Editing an antibody Fv against a YabP/YqfC family sporulation protein

The target, a YabP/YqfC family sporulation protein from Pumilibacter, has this sequence: MENTENVKLRGGHEFKLVCREKGSLTGIEKVVSSCDTSLNLISTCGNLLISGEKLKIIKFNASDGTLDFEGSVQSVKYSGAKQPLFKRIFK

The starting binder is an antibody Fv: VH: QVQLQQSGPGLVKPSQTLSLTCGISGDSVTSSGVFWNWLRQSPSRGLEWLGRTHYKSKWYNDYAVSMKSRITINPDTSRNQFSLQLNSVTPEDTAVYYCARSPDGPEGKGYRGMDVWGRGTLVTVSS VL: QSVLTQPPSASGTPGQRVTISCSGSSSNSNSVNVNWYQQVPGKPPKLLIYYNDKRPSGVSDRFSGSKSGTSASLAISGLQSEDEADYYCEAQDVTLNEEVFGGGTKLTVL

This is the structural model for those sequences.
């Protein structure tokens, strides 16, 4: 429990998912959009799209980065928030 | 039992800073899973949440979007209190101001509402 | 953008059951949970209901809450003269990360 205070890791983002139905996340900076089939979030480790059914955000605190949701999760997809062409082989 | 004691001036001139303090007894401003809120109430705007602070290894503040440019909430651990500063006030800021405690809920349950309130402080913004 | 709409007034006679509604503008903009407060004139609000339907210790079981979709309801059974007060609902706007209150309902006991 003292680990995160002694180490300043990039992000501090964690995603705990119980039985595909209850999610607890840390390191969430913003809820971009939310509907019953998708949650579009910005995390300290990149953009995050959670897809499923009956998805509902239970609570969100932007300052401490914690978010709880429930619903039936079908997929979780991360993408780079700002990793433009500079890090790609063709840029 | 938790009690909140509010203090601060009841009259503030336009363009000045409104400053209020909320003292806490029966709990600690650093208590885990507890949020410390400021709210206000006026006939024209009803009951408005202004912001909150909470401690989780460090201090975190959340402010209403409409207030972000003018508001500061400061905890004071040595005095076990938290304060509100609202800059550049106008007569529209005239209201009864409340401090309130809200406990966090168990995992997956959401916020439990504001279960302890101060008595309220009428602040009038007038020349 | 988040608005919680309550009727501005409600009334009943002693012994009746009265309900007060609270409607959100979008279910996905507000959290799942609604809290309710009673405010007697001259006093601060007092928490009556949290998590849609839970009562804090010391709150009469004549008060109950429910939620269906974007609509929440506070019911007061066995209405008494001391129930005359203002009632507010509250929920989190999860997109803006702020708490939102309804406009309040003034309950009159006739």
């Amino acid at each position: 429990m003292e680990n995160t205070e002694n180490v300043k890791l990039r992000g501090g983002h964690e995603f705990k998912l119980v039985c595909r139905e209850k999610g607890s996340l840390t390191g969430i900076e913003k809820v971009v959009s939310s509907c019953d089939t998708s949650l579009n979030l910005i995390s300290t480790c990149g953009n995050l799209l959670i897809s499923g059914e009956k998805l509902k955000i239970i609570k969100f605190n932007a300052s401490d980065g914690t978010l709880d949701f429930e619903g039936s999760v079908q997929s979780v997809k991360y993408s780079g928030a700002k990793q433009p062409l500079f890090k790609r082989i063709f840029k | 039992q938790v009690q909140l004691q509010q203090s601060g001036p009841g009259l503030v001139k336009p363009s000045q800073t409104l400053s209020l303090t909320c003292g806490i007894s029966g709990d600690s401003v650093t208590s885990s899973g507890v949020f410390w809120n400021w709210l206000r109430q006026s006939p024209s705007r009803g009951l408005e949440w202004l912001g909150r602070t909470h401690y989780k290894s460090k201090w975190y503040n959340d402010y209403a979007v409409s207030m972000k440019s003018r508001i500061t909430i400061n905890p004071d651990t040595s005095r076990n209190q938290f304060s509100l500063q609202l800059n550049s006030v106008t007569p529209e800021d005239t209201a009864v101001y409340y401090c309130a405690r809200s406990p966090d809920g168990p995992e997956g349950k959401g916020y439990r509402g504001m279960d302890v309130w101060g008595r309220g402080t009428l602040v009038t913004v007038s020349s | 953008q988040s608005v919680l709409t309550q009727p501005p007034s409600a009334s009943g006679t002693p012994g009746q059951r009265v309900t007060i509604s609270c409607s959100g503008s979008s279910s996905n903009s507000n959290s799942v949970n609604v809290n309710w407060y009673q405010q007697v004139p001259g006093k601060p609000p007092k928490l009556l209901i949290y998590y849609n339907d839970k009562r804090p210790s010391g709150v009469s079981d004549r008060f109950s809450g429910s939620k269906s979709g974007t609509s929440a309801s506070l019911a007061i059974s066995g209405l008494q003269s001391e129930d005359e007060a203002d009632y507010y609902c509250e929920a989190q706007d999860v997109t803006l990360n702020e708490e939102v209150f309804g406009g309040g309902t003034k309950l009159t006991v006739l």

Residues are numbered sequentially along each chain, rather than by an antibody scheme, and binder residues are marked heavy or light. All structures and binding effects described here are computed predictions, not measurements.

The site consists mostly of strands and centres on target residues K56 to D64. Heavy D104 and heavy E107 form salt bridges with target K59 and K16, respectively, while heavy K56 pairs with target D64. Light V94 and light N97 rest against the nonpolar target residues I57 and F60. Each step edits the best design so far, called the parent, and is judged against it.

Step 1 combines heavy S57V with light T95I. The serine, in CDR-H2, has no lasting target contact, and the threonine, in CDR-L3, grazes target V31. The prediction flags the pair as probably tighter than the parent, and both edits are carried forward. Heavy V57 still makes no steady contact, but light I95 packs against target V31 and S33. A larger, nonpolar side chain beside a valine is a plausible source of the gain, although neither edit is tested alone.

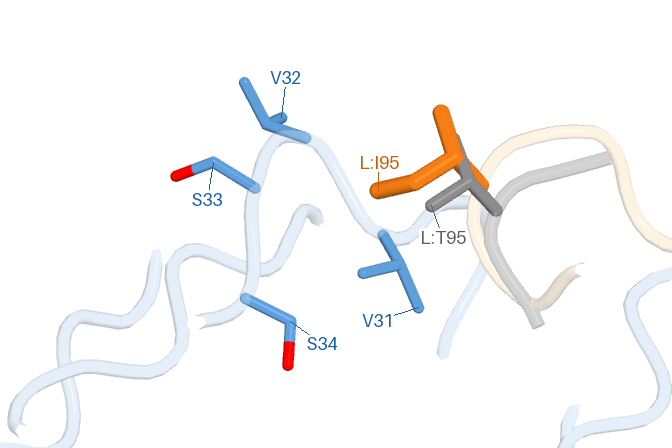
Light T95I beside target V31, V32, S33 and S34, with the old side chain gray, the new one orange and target residues blue. In every panel, a dashed line is a polar contact in that particular model; a bond that most other predictions lack is treated as absent in the text.

Step 2 makes heavy Y111E/light E99W. The tyrosine, in CDR-H3, lies against target K59 and hydrogen-bonds to the backbone of target F60; the CDR-L3 glutamate has no regular target partner. Introduced into the binder, these edits give a predicted affinity that is severely compromised, and they are dropped. The variant cannot be placed reliably on the target. Losing the aromatic ring beside the lysine may be responsible, but the bulky tryptophan could contribute.

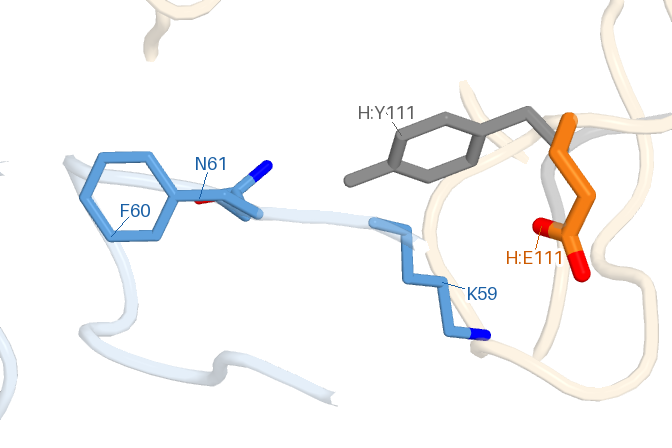
Heavy Y111E laid onto the parent's pose, with target K59, F60 and N61.

Step 3 makes heavy N61D/light K54E. The CDR-H2 asparagine brushes target S63, and the CDR-L2 lysine does not engage the target. With these edits included, the binder is expected to track the parent closely, and the parent stays. Heavy D61 brushes the same serine and light E54 gains no partner, suggesting that these peripheral positions tolerate negative charge.

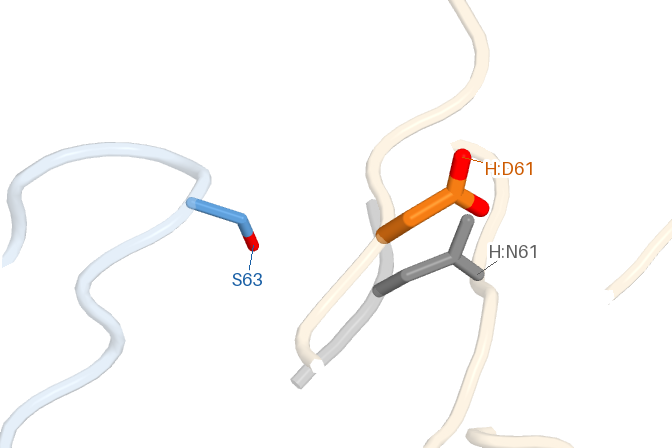
Heavy N61D near target S63.

Step 4 makes heavy D104E/Y111E. Both old residues meet target K59, the aspartate through a salt bridge and the tyrosine through packing. The pair is flagged as probably looser than the parent in the model and is set aside. Heavy E104 keeps the bridge and heavy E111 still lies against the lysine, but the hydrogen bond to target F60 disappears, and heavy K56 comes near the like charge of target K59. Two glutamates appear to suit this spot less well than an aspartate and a ring.

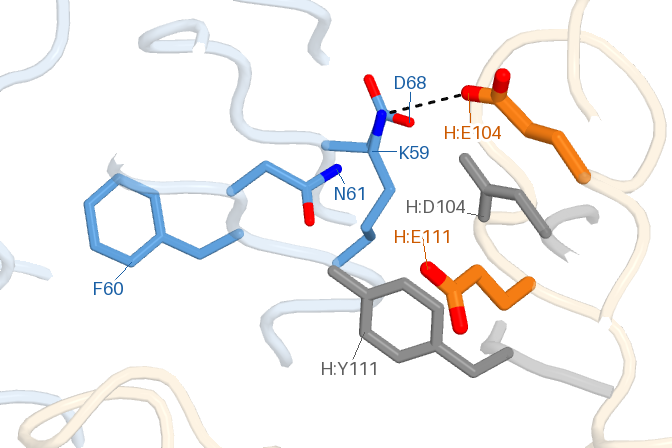
Heavy D104E/Y111E with target K59, F60, N61 and D68.

Step 5 makes heavy N61D/S102Q. The asparagine grazes target S63, while the CDR-H3 serine has no stable target contact. Together the edits compromise the computed affinity, and neither is kept. The new side chains add no contacts, and hydrogen bonds are lost from heavy D62 to target N61 and from light N97 to the backbone of target A62. Since heavy N61D seems tolerated in step 3, the larger glutamine is the likelier cause, perhaps by shifting nearby loops.

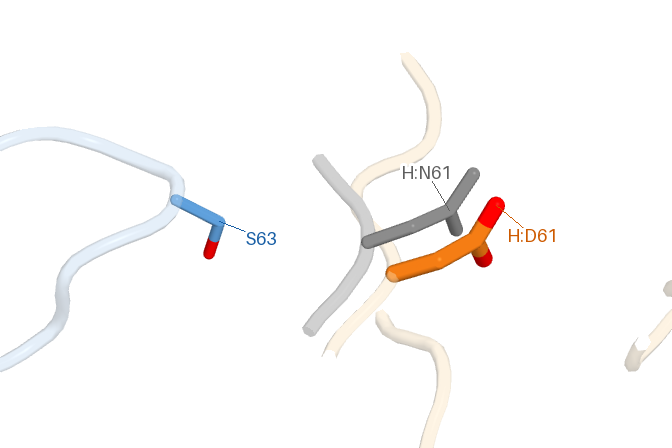
Heavy N61D beside target S63.

Step 6 makes heavy G113K/light Q92H. The CDR-H3 glycine has no steady hold on the target, whereas the CDR-L3 glutamine hydrogen-bonds to the backbone of target F60. As long as both edits are included, the binder is predicted to fall far short of the parent, which is retained. No dependable bound structure emerges. Histidine may fail to reproduce the glutamine's bond, or lysine may crowd a position suited to glycine.

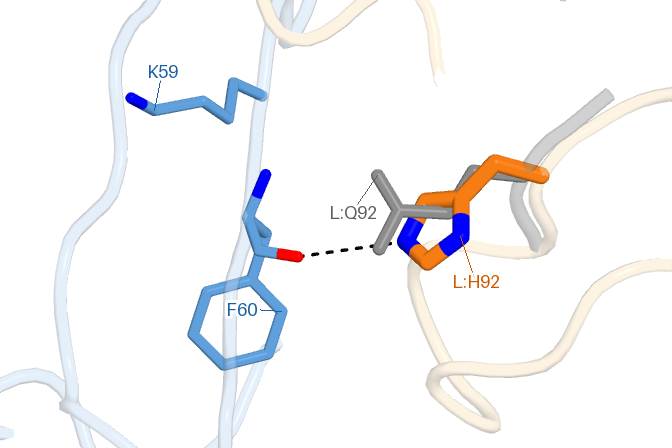
Light Q92H with target K59 and F60.

Step 7 makes heavy F35Y/light Q92R, replacing the same bonding glutamine and a CDR-H1 phenylalanine that just reaches target N61. The prediction marks this pair as probably much looser than the parent, and it is discarded. The binding geometry is too uncertain to interpret. Both replacements of light Q92 accompany large losses, which suggests that its backbone bond matters, though each comes with a second edit.

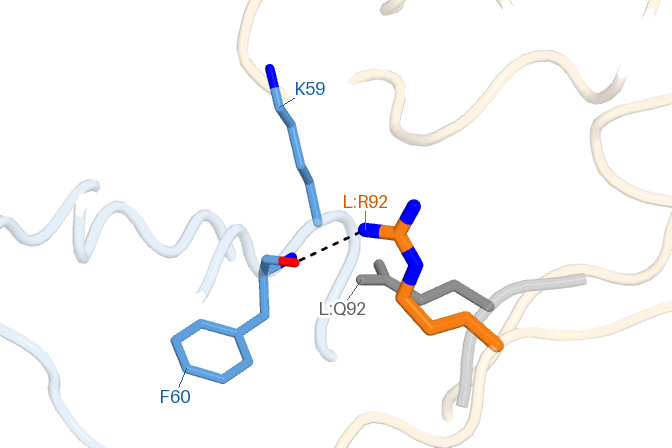
Light Q92R with target K59 and F60.

Step 8 makes heavy H54Q/K56T in CDR-H2. The histidine packs against and hydrogen-bonds to target D64, and the lysine forms a salt bridge with it. Once these edits are introduced, modelled affinity drops sharply, so the parent stands. The new contacts cannot be assigned with confidence. Threonine is short and uncharged, so the target aspartate probably loses its countercharge as well as the ring beside it.

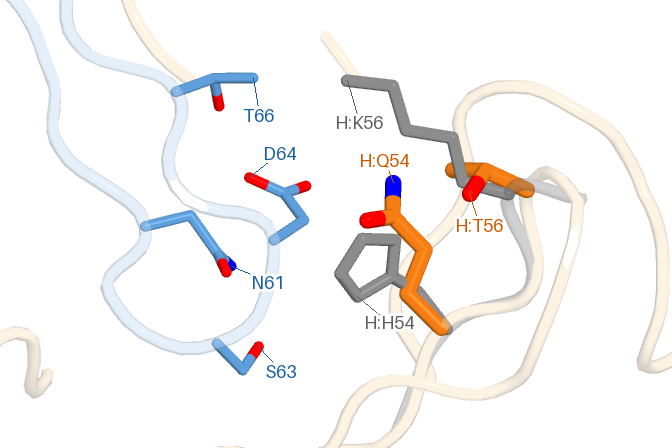
Heavy H54Q/K56T laid onto the parent's pose, with target N61, S63, D64 and T66.

Step 9 makes heavy R52L/G110R. The CDR-H2 arginine lightly touches target N61, and the CDR-H3 glycine skims target I58 and K59. Carrying both edits, the binder is expected to underperform the parent by a wide margin, and they go no further. The model settles on no trustworthy pose. An arginine near target K59 could bring crowding and repulsion, while removing heavy R52 could disturb the antibody's own loops.

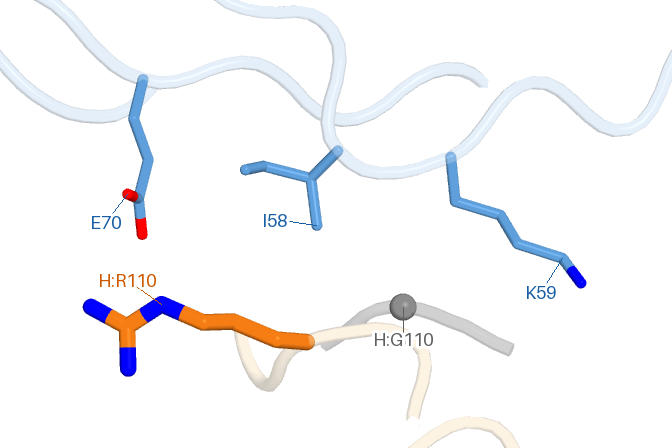
Heavy G110R with target I58, K59 and E70.

Step 10 makes heavy T30S/light S29I, in CDR-H1 and CDR-L1. Neither old residue consistently touches the target. The calculation flags the pair as probably far tighter, and this variant becomes the parent. The new side chains make no steady contact either, but light N30 gains a backbone hydrogen bond with target K56, and light S31 bonds to the backbone of target I57. Meanwhile light V94 and I95 lose their packing on target F60 and S33, respectively, and light N97 loses its bond to target A62. The isoleucine may reshape CDR-L1 so that its neighbours reach the target strand, although the two edits are not separated.

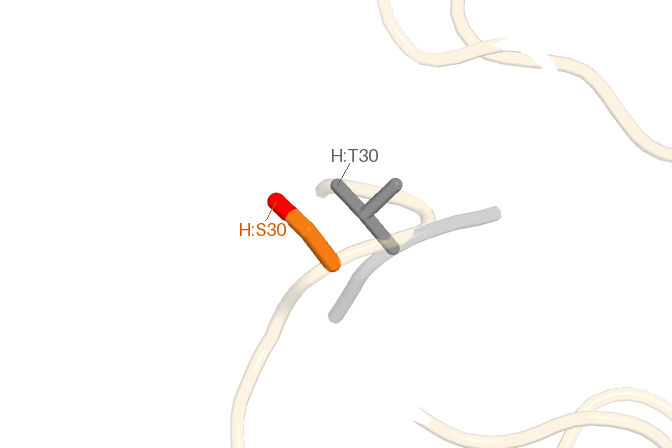
Heavy T30S, with no target residue close enough to draw.

Step 11 makes heavy P103Q alone, at a CDR-H3 proline without lasting target contact. Introduced into the binder, it improves the predicted affinity and joins the parent. The glutamine has no steady target partner either, so contacts do not explain the gain. Removing proline's backbone constraint might help the adjacent heavy D104 settle against target K59.

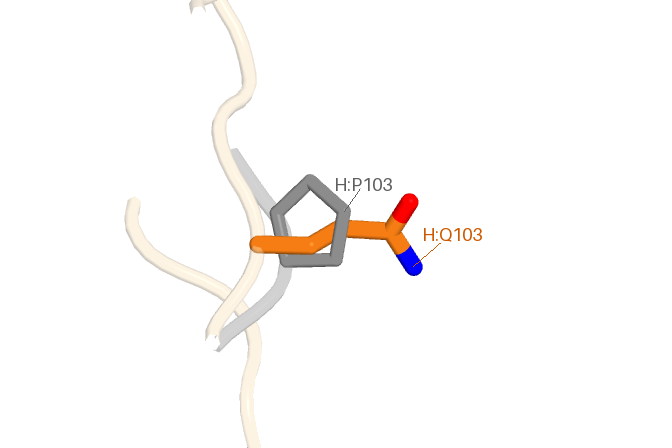
Heavy P103Q, with no target residue in drawing range.

Step 12 makes light N33G/E99W, in CDR-L1 and CDR-L3, where neither old residue engages the target. With the pair included, the binder is predicted to underperform the parent, and the edits are dropped. The contact changes are all indirect. Heavy K109 gains a salt bridge to target E70 and light V32 meets target I58, but light K67 approaches the like charge of target K56. Heavy E107 loses its bridge to target K16, heavy H54 its packing on target D64, and heavy D62 its bond to target N61. Such scattered changes suggest a shift in how the whole Fv sits.

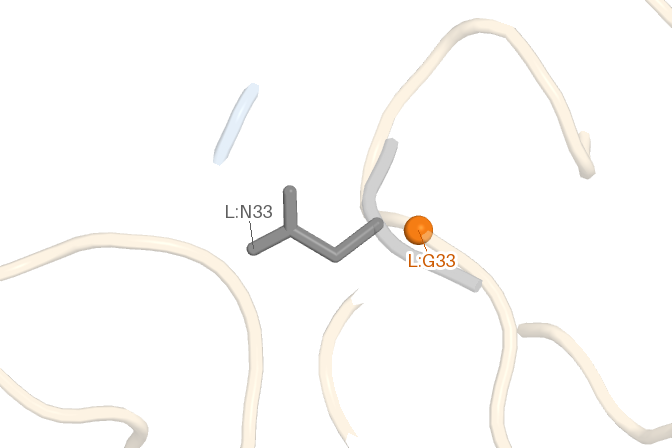
Light N33G, with no target residue near enough to show.

Step 13 makes light N52D alone, at a CDR-L2 asparagine with no regular target contact. The edit is flagged in the prediction as probably far looser than the parent and is rejected. The aspartate finds no target partner, and light N30 loses a hydrogen bond to target K56. Because the side chain hardly changes size, its new charge or altered hydrogen bonding probably unsettles CDR-L1.

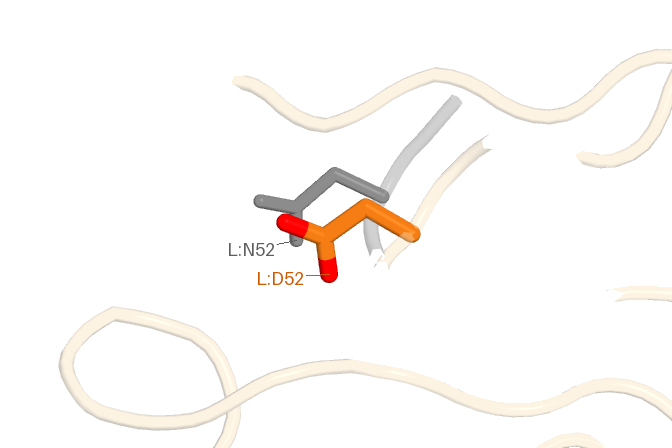
Light N52D, with no target residue close enough to draw.

Step 14 makes heavy D104E/light N52D. The aspartate both packs against target K59 and pairs with its charge, while the asparagine has no steady target contact. These edits leave the computed affinity severely compromised, and the parent remains. No reliable complex is obtained. Light N52D causes a large predicted loss by itself, so this step says little about heavy D104E.

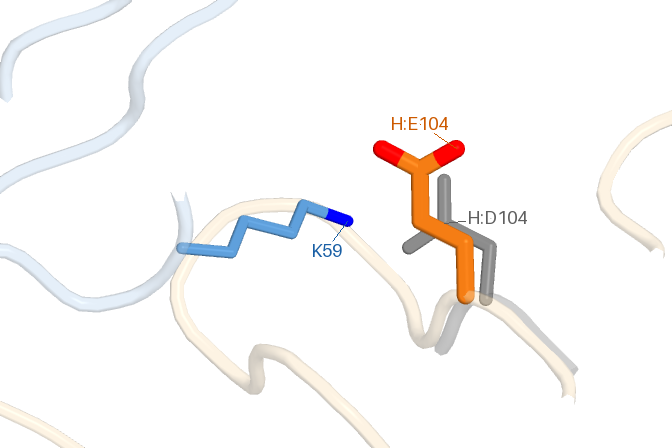
Heavy D104E laid onto the parent's pose, with target K59.

Step 15 applies heavy Y111E/light E99W to the current parent, in which the tyrosine rests on target K59 and F60 and the glutamate has no firm target contact. As long as the pair is present, the binder is expected to trail the parent, so it is not adopted. Heavy E111 only grazes target K59, and light W99 only grazes target F60. Heavy K109 loses a backbone hydrogen bond with target K59, and heavy D62 trades its bond to target N61 for packing on target S63. The tryptophan apparently cannot make up for the missing tyrosine.

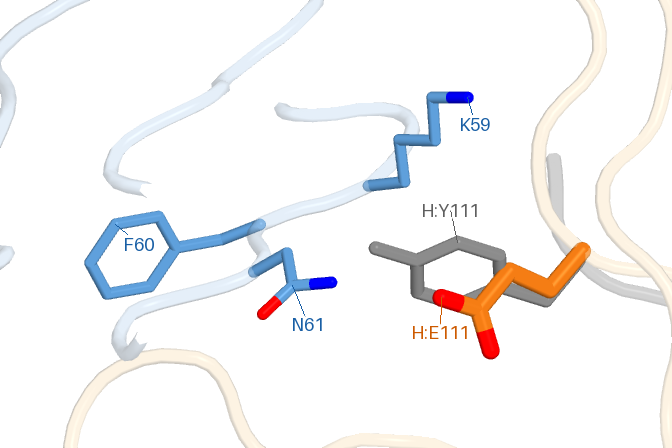
Heavy Y111E with target K59, F60 and N61.

Step 16 makes heavy D104E/light E99W, changing the salt-bridge partner of target K59 and the same unengaged glutamate. The model flags the pair as probably much looser than the parent, and it is set aside. Its placement on the target is uncertain. The longer acid may fit poorly, but it keeps the bridge in step 4, and every variant with light E99W also loses ground, so either edit could be responsible.

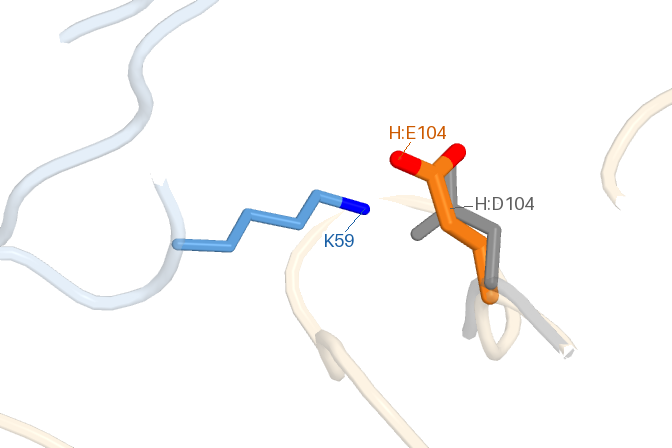
Heavy D104E overlaid on the parent's pose beside target K59.

Step 17 makes heavy N61D/Y111E. The asparagine brushes target S63, and the tyrosine lies against target K59 and F60. Introduced together, the edits greatly reduce the predicted affinity and are not kept. Heavy D61 still brushes the serine, but heavy E111 scarcely reaches the lysine. Heavy E107 gains a hydrogen bond to target S24, while heavy D62, heavy K109 and light N30 lose bonds to target N61, K59 and K56, respectively. Given step 3, removal of the ring is the likelier cause, though the added acids may compound each other.

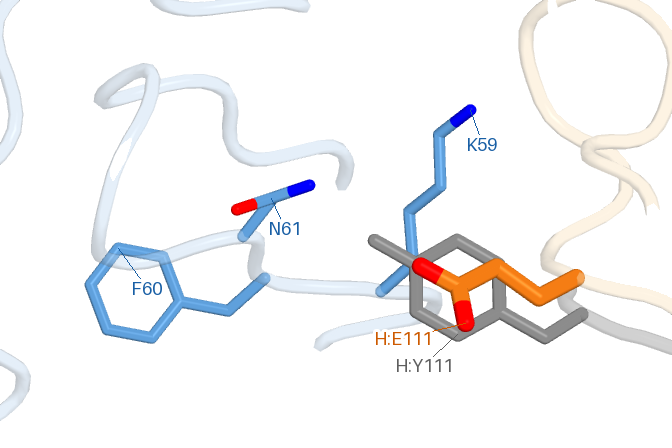
Heavy Y111E beside target K59, F60 and N61.

The best design comes from step 11, carries heavy T30S/S57V/P103Q and light S29I/T95I, and is predicted to bind far more tightly than the start, with a confidently modelled interface: VH: QVQLQQSGPGLVKPSQTLSLTCGISGDSVSSSGVFWNWLRQSPSRGLEWLGRTHYKVKWYNDYAVSMKSRITINPDTSRNQFSLQLNSVTPEDTAVYYCARSQDGPEGKGYRGMDVWGRGTLVTVSS VL: QSVLTQPPSASGTPGQRVTISCSGSSSNINSVNVNWYQQVPGKPPKLLIYYNDKRPSGVSDRFSGSKSGTSASLAISGLQSEDEADYYCEAQDVILNEEVFGGGTKLTVL

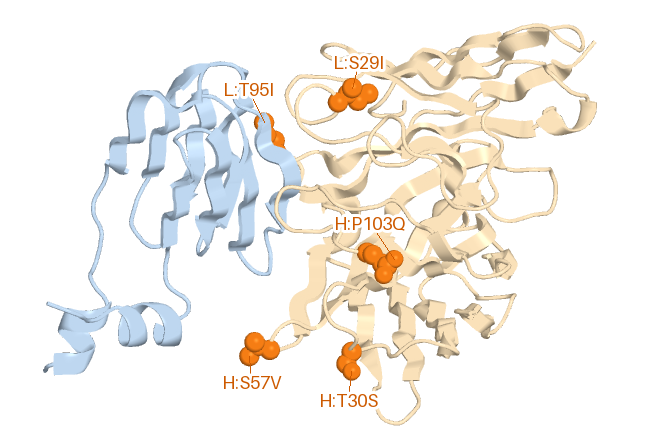
The whole final complex, with the target pale blue, the binder pale orange and side chains that differ from the start as orange spheres.

For the heavy chain, the predictions favor matching the target's charges locally. Target K59 takes a short acid at heavy 104 and an aromatic ring at heavy 111, and target K16 pairs with an acid at heavy 107. Target D64 takes histidine and lysine at heavy 54 and 56, supported by the ring of heavy Y60 and by hydrogen bonds from heavy D62 to target N61 and S63.

For the light chain, they favor polar residues that bond along the target strand: light N30, S31 and Q92 with target K56, I57 and F60. Nonpolar light V94 and I95 together cover target V31, I57 and F60 in the best design, with light N97 against target F60 and A62. Residues behind the contacts also count, with glutamine preferred at heavy 103 and light I29 favored in company with heavy S30.

The predictions argue most directly against light N52D. On the evidence of paired edits, they also discourage glutamate at heavy 104 or 111, tryptophan at light 99, large basic residues in place of heavy G110 or G113, and replacing light Q92 or the heavy H54 and K56 pair.